Client: The target is a plasmid stabilization protein from the Microgenomates group: MYSLTYSPRAQKALRKLPKEYQSLILKKLAALRDNPKPRGYDKIAARMPPLYRIRIGDYRVFYFIDEQLKEVIVVDVKRRTTQTYRH

The starting nanobody is: DVQLVESGGGLVQAGGSLRLSCAASGFTFSTAYLYWGRQAPGKGREWVSGISGSEGDTAYASSVKGRFTISRDNAKNTLYLQMNNLKPEDTALYYCVKPTRVRDSFNVGFSPNDYWGQGTQVTVSS

Structure prediction before any mutation:
Amino acid sequence: MYSLTYSPRAQKALRKLPKEYQSLILKKLAALRDNPKPRGYDKIAARMPPLYRIRIGDYRVFYFIDEQLKEVIVVDVKRRTTQTYRH
Amino acid sequence: DVQLVESGGGLVQAGGSLRLSCAASGFTFSTAYLYWGRQAPGKGREWVSGISGSEGDTAYASSVKGRFTISRDNAKNTLYLQMNNLKPEDTALYYCVKPTRVRDSFNVGFSPNDYWGQGTQVTVSS
């Protein structure tokens, strides 16, 4: 079973979500402890370490897998259609 | 104890090839992320290539992409770097590197707690 940790950026992103989505996303993310490569995962290759992502509703969650330490590190949560222009 | 022992360096003419090896022990090799780094005279340490654990994903610095190939043999606990079409600019001390934590090497960086071998010298003559 993998440990699951969240970067400060990922924690901040999760807190900004509507409460309904926070509970759902956290439940789905807990499943990464048992299987960090669930059906429908993507891998953004050609970088080291590889970045993994999964879709949960309108959101994409980005994470790393450390197989040796058995860690999943969630590094970001983004809305699929979020515009980049912000202050 | 983590041990990393590089070999296979030497003198080679430009355009030539070398294969570096890194014999590893003291950790579970098959799941470890492993890197090659190098240090040319008068320069800082440069990340060259990396390979992931069980899936065998690879990545390369732009200066070596298409010329160098990283690989591993989990049965022999050995990391390799096949270097083709060598250039004088590739002259450096080459190191095998094991990151302590994958998250610390994000964005192609080394961290102070990474394990390094003694290095093997590669010299490319014109």

Where do they meet?

Consultant: Numbering each chain sequentially, the site includes the target's Arg47–Pro50 loop, strand residues Phe64 and Ile73, Lys37 and Lys43, and the Glu67–Leu69 loop. Every structure and ranking here is computed, not measured.

Client: What happens with the nanobody mutations Ser54Gly in CDR2 and Phe106Val in CDR3?

Consultant: The mutant ranks lower, with no reliable pose. Ser54 hydrogen-bonds to target Glu67, and Phe106 rests on target Arg47 and Phe64. Losing either the hydroxyl or the ring could matter.

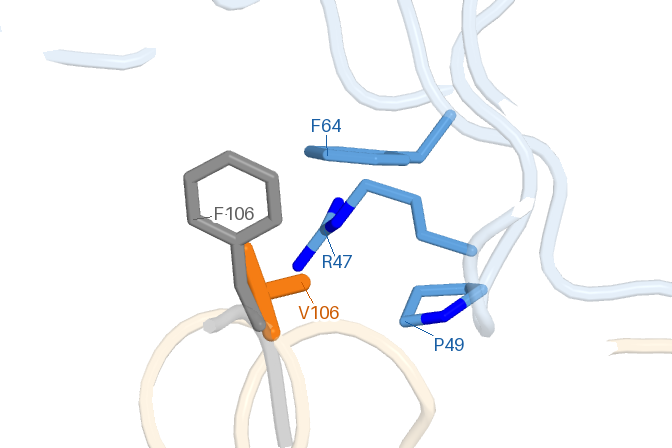
Phe106Val near target Arg47 and Phe64, with the old side chain gray, the new orange and target residues blue. Only one of the repeated predictions is pictured each time, with dashes for its possible hydrogen bonds; a bond that most other predictions lack is treated as absent in the text.

Client: And Ile51Phe with Glu55Leu, both in CDR2?

Consultant: This also ranks lower, and its placement is uncertain. Ile51 only grazes target Met48, but Glu55 forms salt bridges with target Lys37 and Lys43 and a hydrogen bond with Tyr52. Leucine's side chain can make none of these, a likely cost.

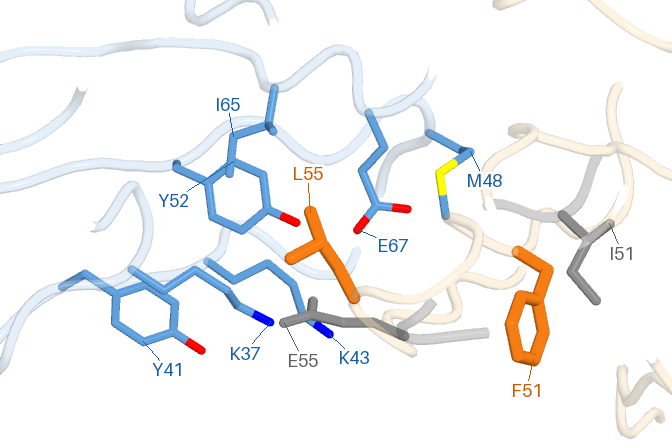
Glu55Leu and Ile51Phe near target Lys37, Lys43, Met48 and Tyr52.

Client: How about Ala59Val in CDR2 with Ser105Ile in CDR3?

Consultant: The pair ranks higher and becomes the parent sequence. Val59 meets target Arg47 and Met48 as alanine does, perhaps filling the space better. Ser105 skims target Pro49, while Ile105 finds no consistent partner. Nanobody Val102 also gains contact with target Phe64.

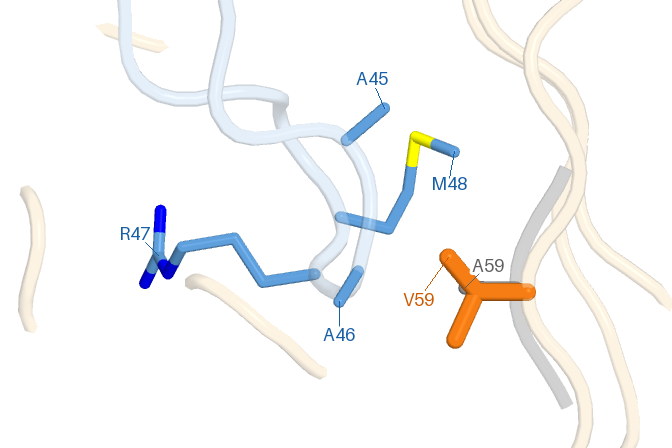
Ala59Val beside target Ala46, Arg47 and Met48.

Client: What about Ser52Arg in CDR2 with Thr100Leu in CDR3?

Consultant: It ranks much lower, without a dependable pose. Ser52 sits against target Met48 and Pro50, where a long, charged arginine may not fit. Thr100 only brushes target Leu69.

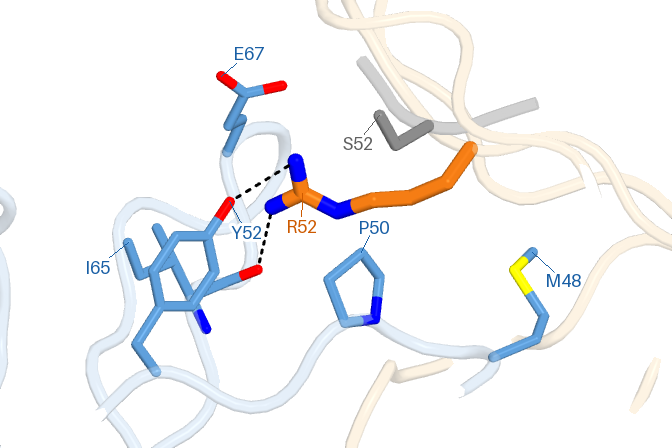
Ser52Arg near target Met48 and Pro50.

Client: And Tyr33Leu in CDR1 with Phe106Leu?

Consultant: This mutant ranks higher and is the new parent sequence. Leu33 keeps target Met48 and Pro49, giving up tyrosine's contact with Pro50 and its hydrogen bond to the Ile65 backbone. Phe106 has no stable contact in the previous parent, whereas Leu106 lies on target Phe64 and bonds through its backbone to Arg47. Leucines may seat better on these nonpolar surfaces, though neither mutation is isolated.

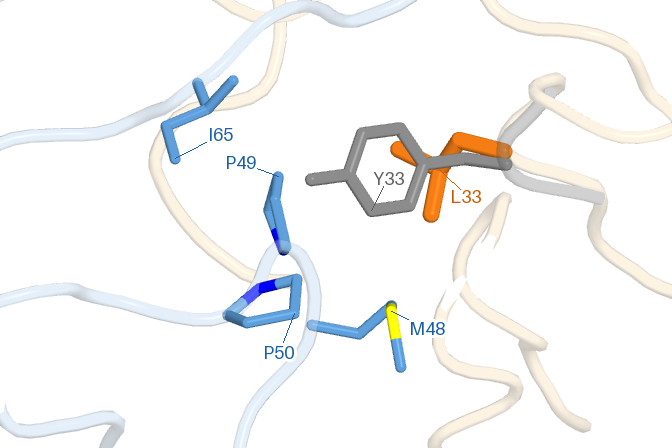
Tyr33Leu beside target Met48, Pro49, Pro50 and Ile65.

Client: What of Tyr35Trp in CDR1 with Leu106Tyr?

Consultant: Together they rank far lower. Trp35 nearly loses tyrosine's contact with target Met48. Tyr106 keeps target Phe64 and reaches Val75, but drops the bond to Arg47. The added bulk may disturb the fit.

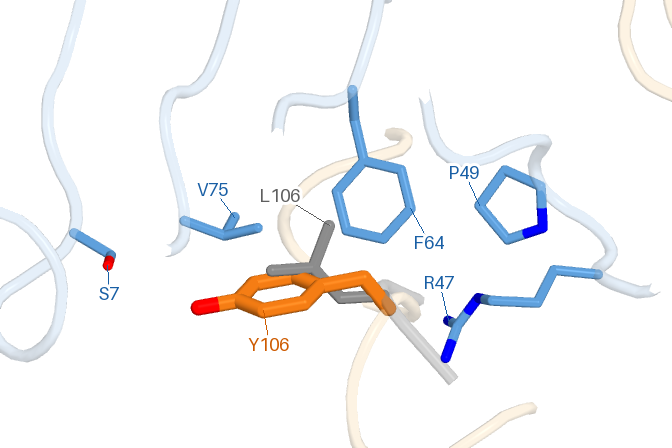
Leu106Tyr near target Arg47, Phe64 and Val75.

Client: And Val59Ala with Asn107Asp in CDR3?

Consultant: The result ranks much lower. Ala59 cannot reach target Ala46 as valine now does, and nanobody Ser54 loses its bonds to target Glu67. Residue 107 stays at the fringe, where a charge beside target Pro49 might be unwelcome.

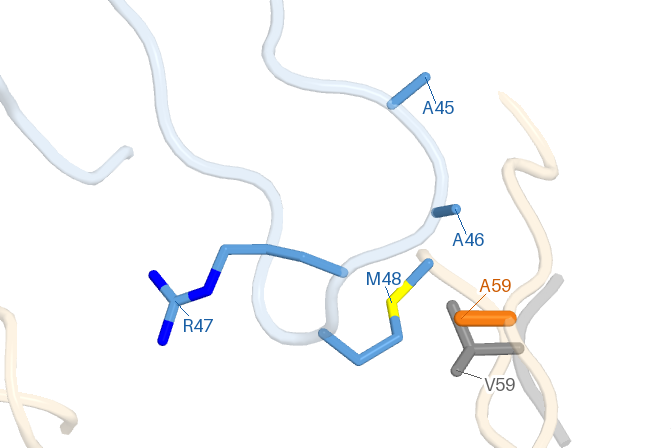
Val59Ala beside target Ala46, Arg47 and Met48.

Client: How do Val102Ile and Asn107Gly fare in CDR3?

Consultant: They rank higher, and both enter the parent sequence. Like valine, Ile102 nestles among target Pro49, Phe64, Asp66 and Ile73, with a backbone hydrogen bond to Asp66. Gly107 touches even less than asparagine. The contacts don't explain the gain, though isoleucine's extra carbon may fill this largely hydrophobic patch better.

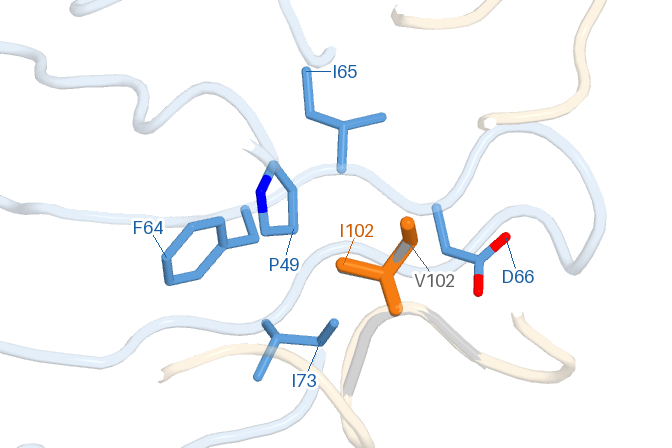
Val102Ile among target Pro49, Phe64, Asp66 and Ile73.

Client: What about Arg101Trp in CDR3 with Ile102Val?

Consultant: That ranks far lower. The pose shifts: residue 101 moves from target Leu69 to Ile73, and Val102 has no steady contact. Since valine holds this patch in earlier parents, tryptophan is the likelier disruption.

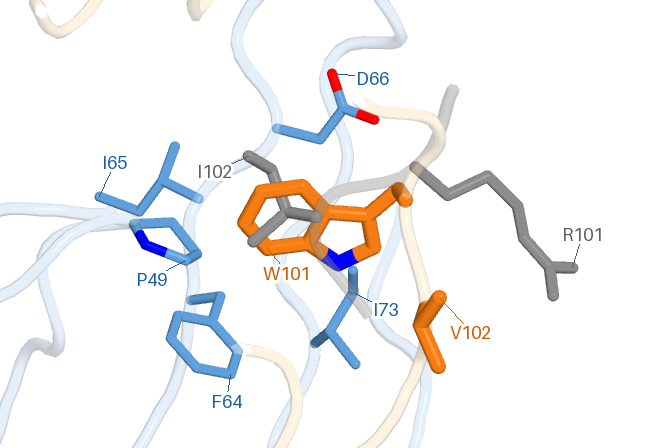
Ile102Val and Arg101Trp near target Phe64 and Ile73, with the old binder laid onto the new pose.

Client: And Glu55Asp with Asp57Ser in CDR2?

Consultant: Here the mutant ranks lower. The shorter Asp55 keeps target Lys43 and Tyr52 but loses Lys37. Ser57 trades a salt bridge with target Lys43 for a hydrogen bond, and nanobody Ser54 leaves target Glu67. Less negative charge probably suits these lysines less well.

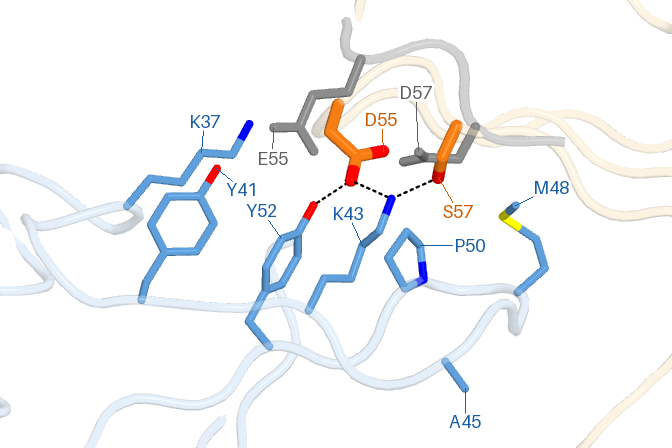
Glu55Asp and Asp57Ser near target Lys37, Lys43 and Tyr52.

Client: What if Glu55Asp comes with Ile102Pro?

Consultant: It ranks much lower. Asp55 retains both salt bridges this time, though nanobody Ser54 again loses target Glu67. Pro102 keeps the hydrophobic partners but loses the bond to target Asp66, plausibly because proline has no backbone NH.

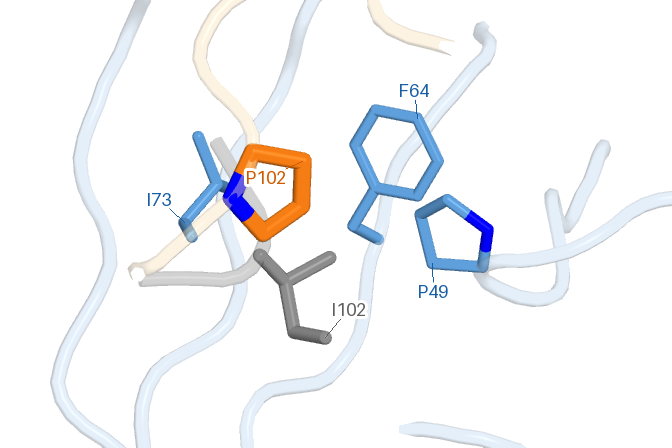
Ile102Pro near target Pro49, Phe64 and Ile73, with the old binder laid onto the new pose.

Client: And Ser54Thr with Ile105Thr?

Consultant: The combination ranks far lower. Thr54 loses both hydrogen bonds to target Glu67, perhaps because its methyl group misaligns the loop. Ile105 rests on target Pro49 in this parent, while the more polar Thr105 merely grazes Phe64.

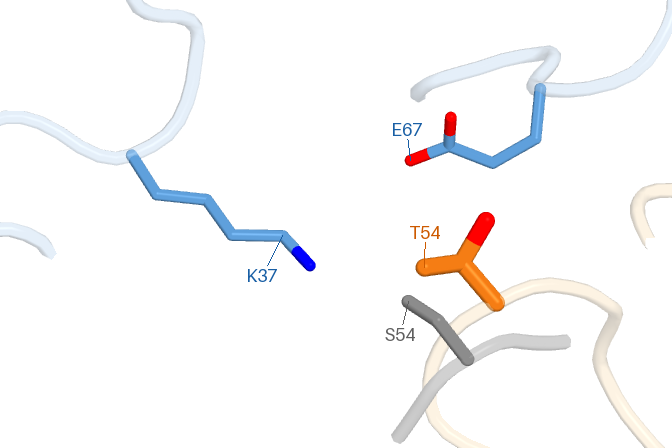
Ser54Thr near target Lys37 and Glu67.

Client: How about Thr31Ser in CDR1 with Ile51Met?

Consultant: These rank much lower. Ser31 keeps the hydrogen bond to target Gln68 but loses threonine's packing on Glu67. Met51, like isoleucine, hardly meets target Met48. Nanobody Leu106 also loses its contacts, which neither local change readily explains.

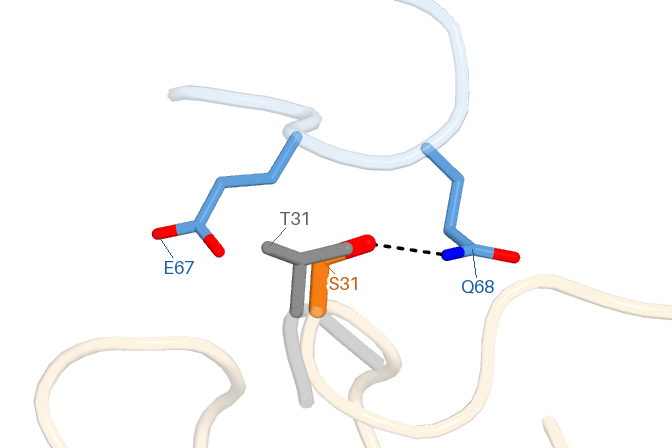
Thr31Ser beside target Glu67 and Gln68.

Client: And Ser52Arg with Ile102Arg?

Consultant: The mutant ranks far lower, with no trustworthy pose. Both mutations bring large, charged side chains to mostly nonpolar spots, at target Met48 and Phe64 respectively, so either could be responsible.

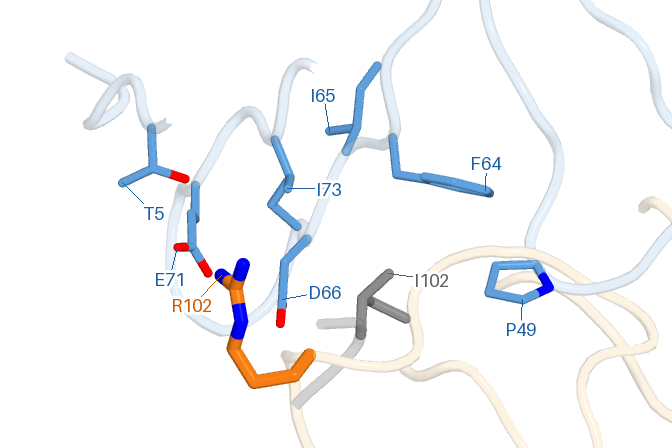
Ile102Arg near target Phe64, Asp66 and Ile73, with the mutant laid onto the earlier design's pose.

Client: What about Ile102Asn with Arg103Ser in CDR3?

Consultant: Again it ranks much lower, and the pose is unresolved. Asparagine is probably too polar for isoleucine's patch. Arg103 hydrogen-bonds to target Thr5 and forms a salt bridge with Glu71, which serine cannot replace.

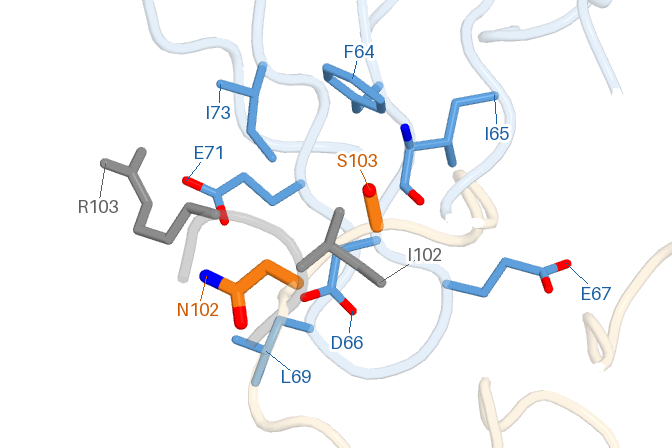
Ile102Asn and Arg103Ser near target Phe64, Glu71 and Ile73, with the mutant laid onto the earlier design's pose.

Client: And Leu33Tyr with Arg103Ile?

Consultant: This ranks far lower, with no clear placement. Tyrosine replaces leucine on target Met48 and Pro49, but earlier parents accommodate it, so losing arginine's polar contacts may matter more.

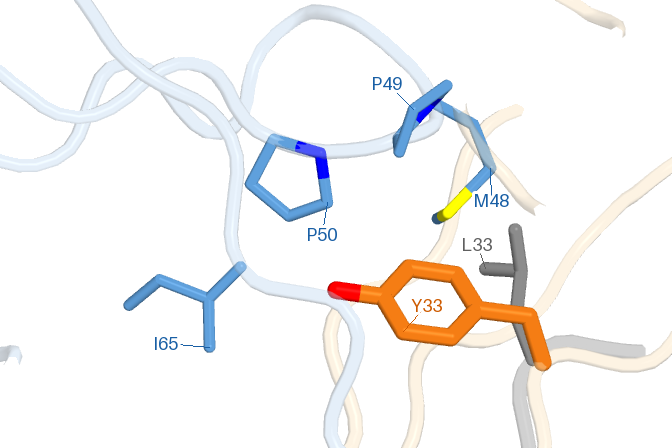
Leu33Tyr near target Met48, Pro49 and Pro50.

Client: Which design is best overall?

Consultant: The one carrying Tyr33Leu, Ala59Val, Val102Ile, Ser105Ile, Phe106Leu and Asn107Gly. It ranks far higher than the start, with moderate confidence in its predicted interface: DVQLVESGGGLVQAGGSLRLSCAASGFTFSTALLYWGRQAPGKGREWVSGISGSEGDTVYASSVKGRFTISRDNAKNTLYLQMNNLKPEDTALYYCVKPTRIRDILGVGFSPNDYWGQGTQVTVSS

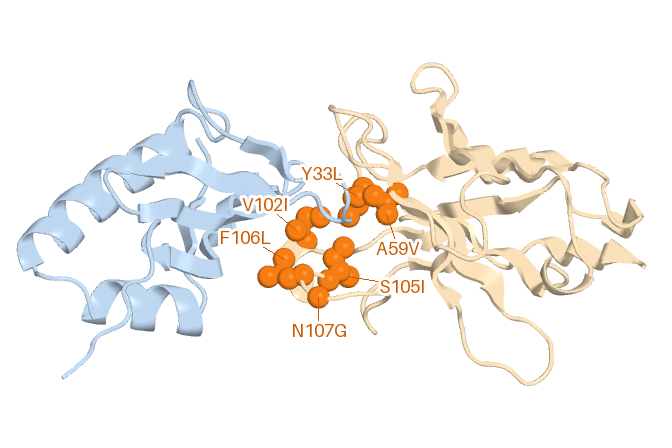
The final complex, with the target pale blue, the binder pale orange and changed side chains as orange spheres.

Client: So what does this target want from a binder?

Consultant: Mutations come in pairs, so individual roles are inferred. The predictions favor medium-sized aliphatic side chains on the nonpolar surface: Leu33 and Val59 around target Met48, Ile105 on Pro49, and Ile102 and Leu106 on Phe64, with residue 102's backbone free to bond to Asp66. Nanobody Tyr35, framework Trp47 and a small Ser52 also surround target Met48.

At the rim, they favor Glu55 and Asp57 facing the target's lysines, Arg103 facing its Glu71, and Ser54 and Thr31 at its Glu67 and Gln68. They disfavor arginine at nanobody position 52, polar residues or proline at 102, tryptophan at 35 or 101, and removing the rim's charges.